# Substitutions in a minibinder against maleate cis-trans isomerase

The target is maleate cis-trans isomerase from the TACK group of archaea, possibly just one domain of it.

Target sequence: MEIERKIGEKTGIPAVATAGAVVKALKRLQVNKVCVATPYTEEINELERRFLEENGIKVLRIKGLDIVNNFKVGVNDPKTVYDLVKEVYTPETQGIFISCTNLRTVEVIDRLESELGVSVVSSNTATFWYMMRRIGIMRRLKGYGSLLRNY

The site spans an exposed strand and neighboring helices and loops. The binder is an 85-residue minibinder whose first strand pairs with that target strand.

Starting binder: FFNIVVAVRAKDGADVDVEVEVDGRRIRGKFRVNDIIGEDDDDGEIPSVDVKAPVLDDDPDDTVRVRLFAIRLGGTVVVFIQIFV

The predicted pose of the binder on its target:
């Protein structure tokens, strides 16, 4: 969040740190306990857990695909993401965070919300939502999960 | 997870030319709006592409991965530039 302010000051272009947008999104959805699906290794997952918990979001479970190549992190198959979310889910959760930048997973987000009964956000939907609201766009979008549909 | 997104408004058919500094690295991007979102794409869709963008430093081969999203809002396109540093 401090990084967002520094970038905005230097460029004059609105900027959002993805990690900060995720926290804002989860808090907007009143998700204080979350299950997290990632493409990352355990080392990176622990950094994510720490960041989320330092910002008041308890991570009930976090599970990754152990992908280390930064280019491959962004091309995960939607079916793989779907299966990973089903694996990491616990009934105690208030929501799901998919730490994945593949926009093709948006069809999976609505399906997962319907099947699991909780809100599901990804890095991209949270960032997209938060950036749109920061620049004054209040348009609601269907097909990208409850965050963009309702908030 | 640990990346930055910036937003730029553009008209259909325009180019987006931005320079962003992240952690002391200057990243230059010039992107055609039509390479991301076509004129026929629905207003409710968010198409995306991944590209490499040069870092403006002493190494001309230094690049970062950038993901571009676009959403059409009437006669305006908002381009989101996600920078993976």
């Amino acid at each position: 969040m401090e990084i967002e302010r520094k970038i905005g000051e230097k460029t004059g272009i609105p900027a959002v740190a993805t990690a900060g947008a995720v926290v804002k999104a989860l808090k907007r959805l009143q998700v204080n306990k979350v299950c997290v699906a990632t493409p990352y290794t355990e080392e990176i997952n622990e950094l994510e857990r720490r960041f989320l918990e330092e910002n008041g979001i308890k991570v009930l479970r976090i599970k990754g695909l152990d992908i280390v190549n930064n280019f491959k992190v962004g091309v995960n198959d939607p079916k793989t993401v779907y299966d990973l979310v089903k694996e990491v889910y616990t009934p105690e959760t208030q929501g799901i965070f998919i730490s994945c930048t593949n926009l093709r997973t948006v069809e999976v987000i609505d399906r997962l919300e319907s099947e699991l009964g909780v809100s599901v956000v990804s890095s991209n939907t949270a960032t997209f939502w938060y950036m749109m609201r920061r620049i004054g766009i209040m348009r609601r979008l269907k097909g990208y999960g409850s965050l963009l549909r309702n908030y | 997870f640990f990346n930055i997104v910036v937003a730029v408004r553009a008209k259909d058919g325009a180019d987006v030319d931005v320079e962003v500094e992240v952690d002391g690295r200057r990243i230059r991007g010039k992107f055609r709006v039509n390479d991301i979102i076509g004129e026929d794409d629905d207003d409710g869709e968010i198409p995306s592409v991944d590209v490499k963008a040069p870092v403006l430093d002493d190494d001309p081969d230094d690049t970062v991965r950038v993901r571009l999203f676009a959403i059409r809002l009437g006669g305006t396109v908002v381009v989101f530039i996600q920078i993976f540093v």

All structures and binding outcomes here come from computer models, not measurements. Each mutant is compared with the baseline, the best design so far.

## D41T and P54K

Binder loop residue D41 and strand residue P54 make no steady target contact. What does replacing both do?

Predicted binding is improved, and both substitutions enter the baseline. Neither new residue engages the target, and binder R72 loses a backbone hydrogen bond to target R139, so the contacts leave the gain unexplained.

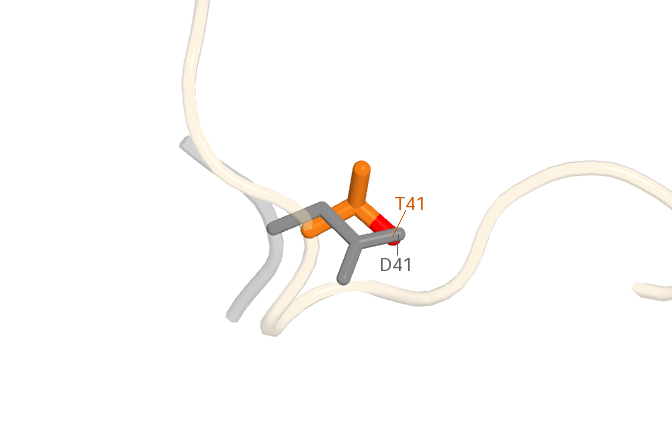
The D41T site, with no target residue near enough to draw; close-ups show old side chains gray, new ones orange and target residues blue. Throughout, dashed lines are the polar contacts of just the one model drawn; a bond that most other predictions lack is treated as absent in the text.

## D43H

Binder loop residue D43 grazes target R139. How does histidine compare?

Predicted binding is much weaker, and the mutant cannot be placed reliably. Losing a negative charge beside the arginine may be responsible.

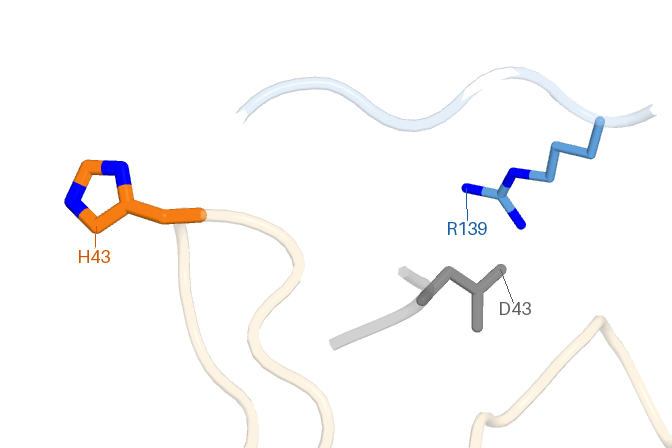
D43H, overlaid on the baseline pose, beside target R139.

## I46T

Binder loop residue I46 rests against target F128 and Y144, and its backbone hydrogen-bonds to Y144. What happens with threonine?

Predicted binding is reduced. T46 still meets F128 and hydrogen-bonds to Y144 but no longer packs against the tyrosine. A small polar side chain probably covers these rings less well.

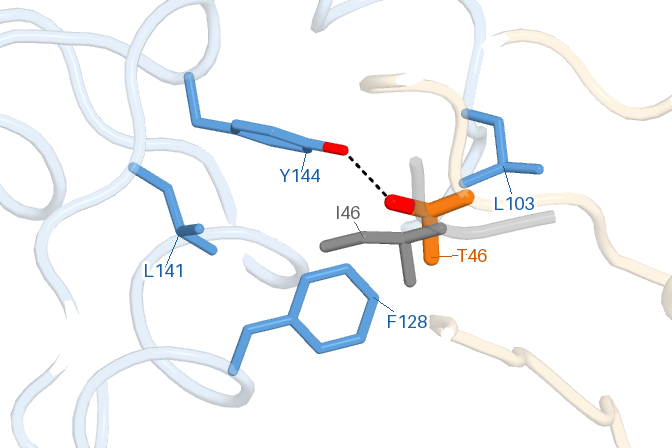
I46T with target L103, F128, L141 and Y144.

## I4L and I46V

Binder I4, in the first strand, touches target I7 and A17, while I46 lies against target F128 and Y144. What follows from these conservative substitutions?

The mutant is a poorer predicted binder. L4 shifts to target A15. V46 keeps its partners, but binder G44 and R67 lose hydrogen bonds to target Y144 and T101. Either substitution could be disturbing the fit.

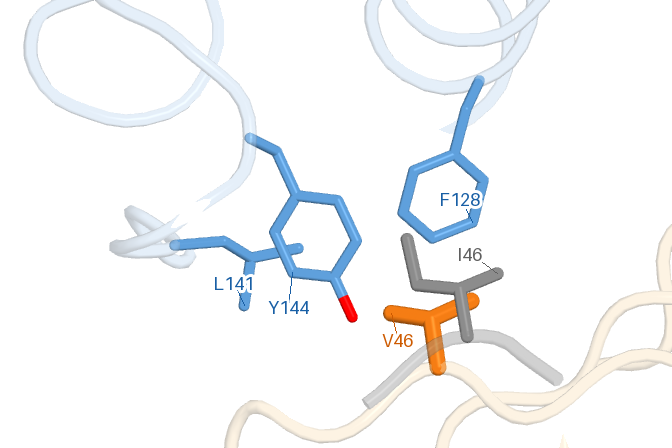
I46V with target F128, L141 and Y144.

## V22M and L73F

Binder strand residue V22 brushes target I7, and L73, on another strand, contacts target I137 and R139. What do larger side chains do?

The pair is computed to be unfavorable. M22 has no steady contact, while F73 keeps its partners and adds target M132. The extra contact brings no net benefit, though neither substitution can be singled out.

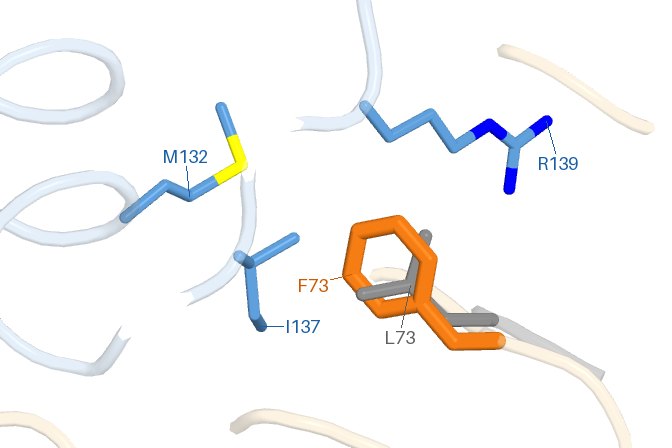
L73F with target M132, I137 and R139.

## F69W and F80S

Binder F69 contacts target L103, N124 and F128, and F80, on the next strand, covers target F128, M131 and M132. What if one grows and the other shrinks?

Predicted binding is weaker, with no dependable placement. Serine may leave the hydrophobic patch uncovered, or tryptophan may crowd it.

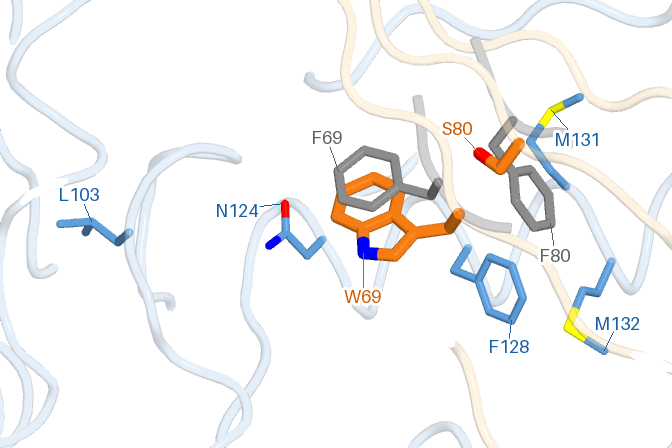
F69W and F80S with target L103, N124, F128, M131 and M132.

## V22T and F69L

Binder V22 skims target I7, and F69 lies over target L103, N124 and F128. How do threonine and leucine fare?

Predicted binding is reduced. T22 makes no steady contact, and L69 keeps L103 and F128 but loses N124. Leucine's shorter reach is one plausible cause.

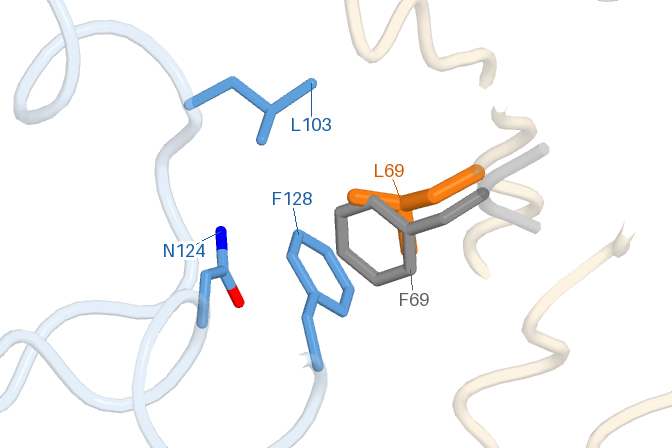
F69L with target L103, N124 and F128.

## E45R and Q82T

Binder loop residue E45 lightly touches target Y144, and strand residue Q82 grazes target T18, T101 and N124. What comes of changing both?

This is a far poorer predicted binder, and its position is uncertain. Reversing a charge near target R104 could matter, as could shortening Q82.

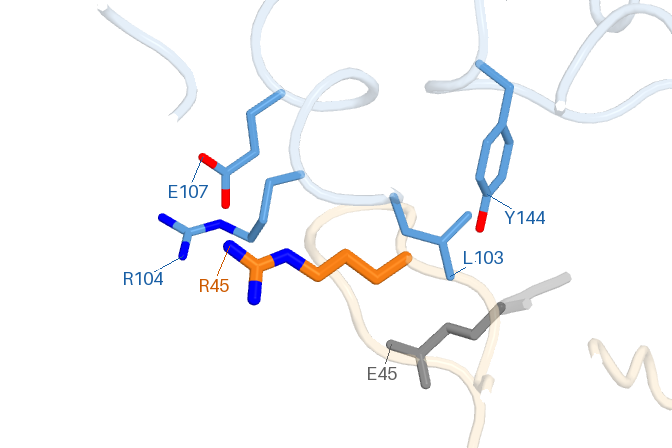
E45R, overlaid on the baseline pose, with target L103, R104, E107 and Y144.

## F69M and L73Y

Binder F69 meets target L103, N124 and F128, while L73 meets target I137 and R139. What if the first loses a ring and the second gains one?

The combination is computed to be unfavorable. M69 holds no steady contact, Y73 retains only I137, and binder I71 loses target L141. Thinner packing along this strand probably contributes.

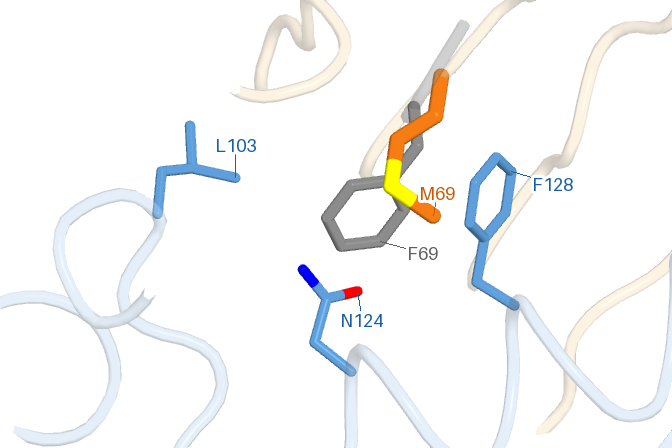
F69M with target L103, N124 and F128.

## F1Y and V18A

The binder's N-terminal F1 nestles among target A19, V22, E48, F51 and F97, with backbone hydrogen bonds to A19 and Y40. Binder strand residue V18 brushes target I13. How does this pair fare?

Predicted binding is weaker. Y1 leaves the pocket, touching target Y40 and hydrogen-bonding through its backbone to E48, while A18 meets target I7. The hydroxyl may suit the largely nonpolar pocket poorly, but V18A could share responsibility.

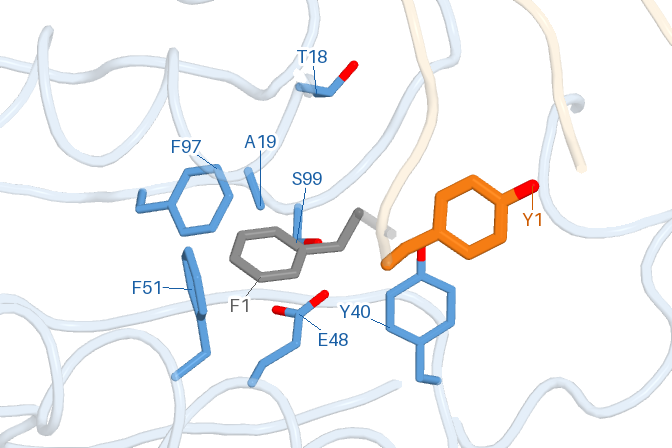
F1Y with target T18, A19, Y40, E48, F51, F97 and S99.

## P47E and F80M

Binder strand residue P47 has no steady target contact, and F80 covers target F128, M131 and M132. What do glutamate and methionine bring?

Predicted binding is improved, and both are carried forward. E47 grazes target L103, and M80 keeps the phenylalanine's partners. Binder I71 and V78 gain contact with target F128 and I135, although binder F69 loses L103. Flexible methionine may let its neighbors settle, or removing proline may help the strand.

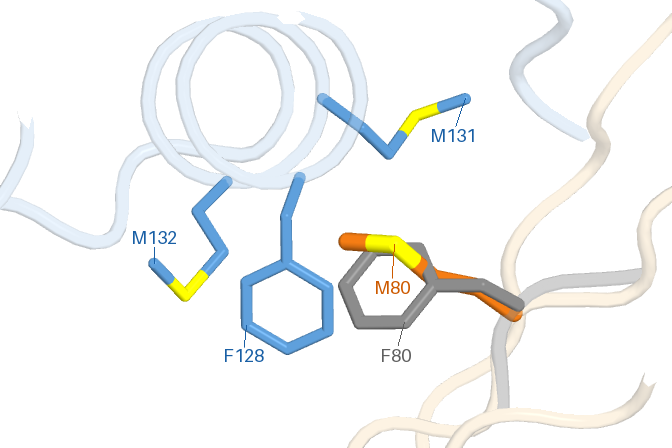
F80M with target F128, M131 and M132.

## A7F and R67T

Binder A7 pairs its backbone with target P14 and touches M131. Binder strand residue R67 skims target T101, N102 and N124. What happens when they change size?

Predicted binding is essentially unchanged, so the baseline stands. F7 adds target F128 and M132, but binder M80 loses M131 and T67 has no steady contact. Gains and losses may cancel.

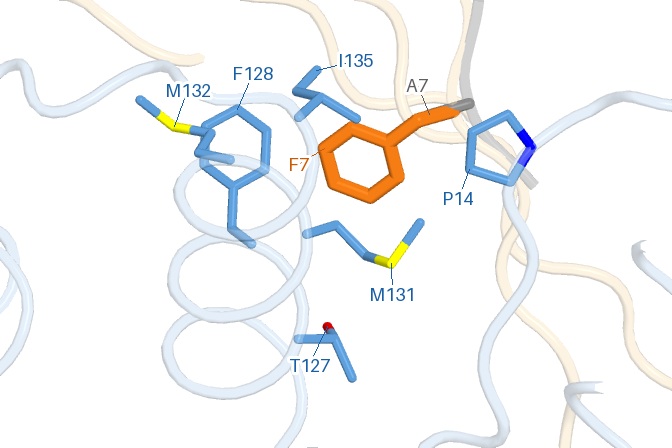
A7F with target P14, T127, F128, M131, M132 and I135.

## E21F

Binder strand residue E21 just reaches target I7. What does an aromatic ring do here?

The substitution is computed to be unfavorable. F21 finds no steady partner, and binder F1 and A7 lose backbone hydrogen bonds to target A19 and P14. The strand pairing may be indirectly loosened.

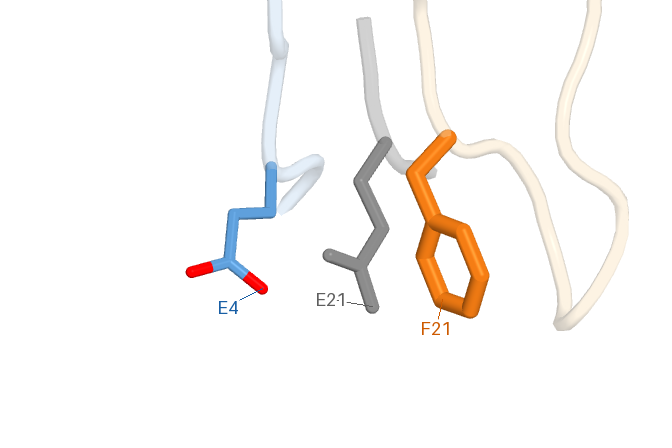
E21F beside target E4.

## V5M and G44W

Binder V5 pairs its backbone with target V16 and touches T127. Binder loop residue G44 grazes target R139, L141 and Y144. How does added bulk fare?

Predicted binding stays about level, and neither is kept. M5 adds target M131, and W44 lies against target I137, R139 and L141. However, binder D43 loses its salt bridge to R139, and binder I71 and L73 each lose a partner, perhaps offsetting the gains.

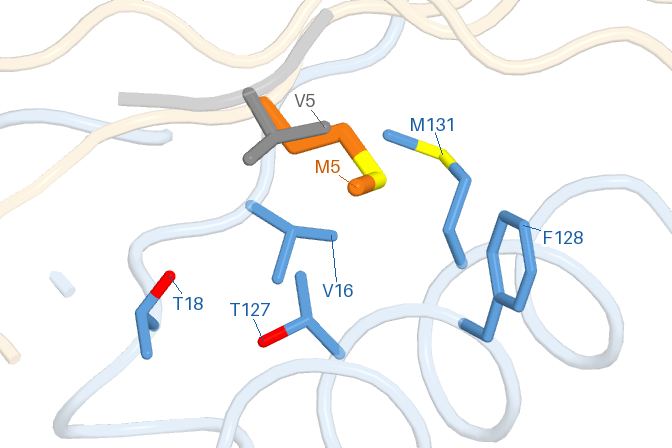
V5M with target V16, T18, T127, F128 and M131.

## I46Y

Binder I46 sits against target F128 and Y144, with a backbone hydrogen bond to the latter. How does tyrosine compare?

Predicted binding is about the same, so isoleucine stays. Y46 covers both rings and target L103 but loses the hydrogen bond, while binder G44 gains one to Y144. This position seems to tolerate growing better than shrinking.

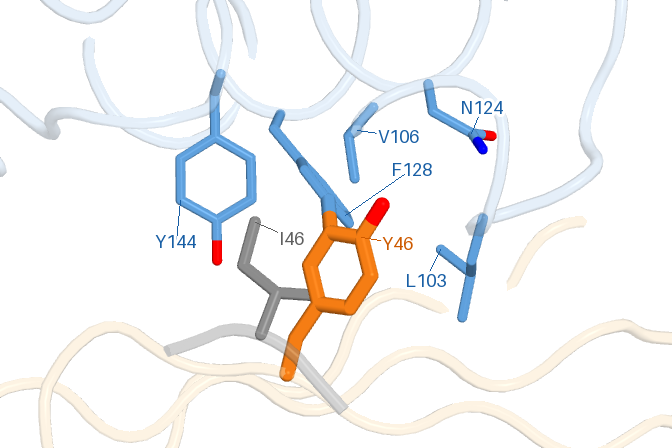
I46Y with target L103, V106, N124, F128 and Y144.

## F84P

Binder F84, in the last strand, initially touched target T101 but has no steady contact in the baseline. What does proline do?

Predicted binding is much stronger, and F84P joins the baseline. P84 has no steady contact either. Binder F2 gains target Y40 and I44, and binder S48 gains target L103, while binder F1 and N3 lose hydrogen bonds. The benefit is probably indirect, perhaps from proline constraining the strand's end.

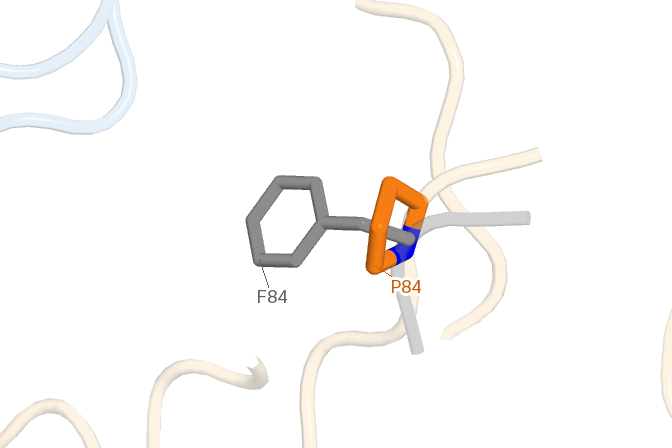
The F84P site, with no target residue close enough to draw.

## D12L

Binder loop residue D12 makes no steady target contact. What happens with leucine?

Predicted binding is reduced. L12 also lacks a partner, and binder F2 loses target Y40 and I44, though other contacts appear. An exposed loop may prefer aspartate, but the contacts give no clear explanation.

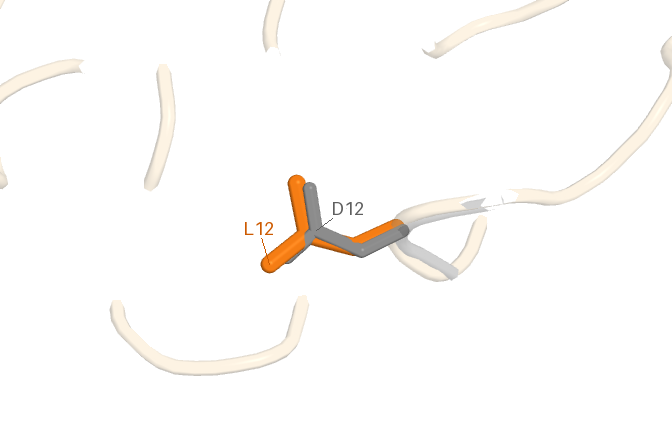
The D12L site, with no target residue within drawing range.

## F1H and V18A

Binder F1 occupies the pocket of target A19, V22, E48, F51 and F97, and V18 brushes target R5 and I7. How do histidine and alanine fare?

Predicted binding is far weaker. H1 touches only target I44, A18 has no steady contact, and binder F2 loses target Y40 and I44. A more polar ring again leaves the pocket, but V18A accompanies both F1 substitutions, so their effects cannot be separated.

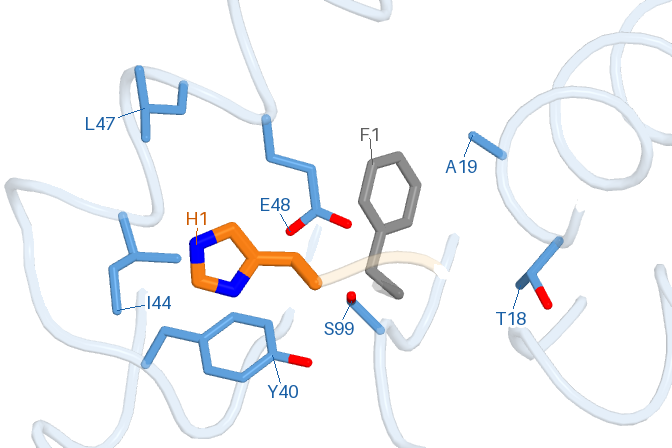
F1H with target T18, A19, Y40, I44, L47, E48 and S99.

## The resulting design

The best design carries D41T, P47E, P54K, F80M and F84P. It is a far better predicted binder than the start, with a confidently modeled interface.

Final binder: FFNIVVAVRAKDGADVDVEVEVDGRRIRGKFRVNDIIGEDTDDGEIESVDVKAKVLDDDPDDTVRVRLFAIRLGGTVVVMIQIPV

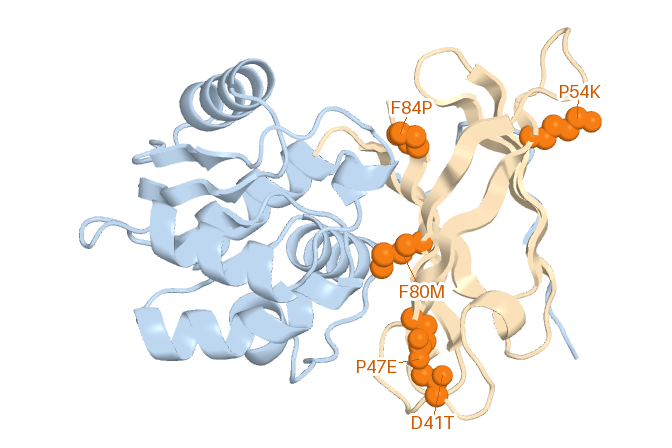
The final complex, with the target pale blue, the binder pale orange and side chains that differ from the start as orange spheres.

## What this target wants from a binder

The predictions favor a binder whose N3, V5 and A7 pair their backbones with target T18, V16 and P14, and whose F1 fills the pocket by target V22, F51 and F97. Around target L103, F128, M131 and Y144, they favor substantial nonpolar binder side chains: isoleucine or tyrosine at 46, phenylalanine at 69 and methionine at 80. Near target R139, they favor the binder's acidic D43 and aliphatic L73. Away from direct contact, they favor binder P84 and retaining D12 and E21.

The predictions argue against shrinking binder I46 or placing histidine at 43. Less certainly, since these substitutions come in pairs, they also disfavor polar rings at binder position 1, replacing F69, aromatics at 73, serine at 80, and E45R with Q82T. Added bulk that simply trades one contact for another brings no predicted gain.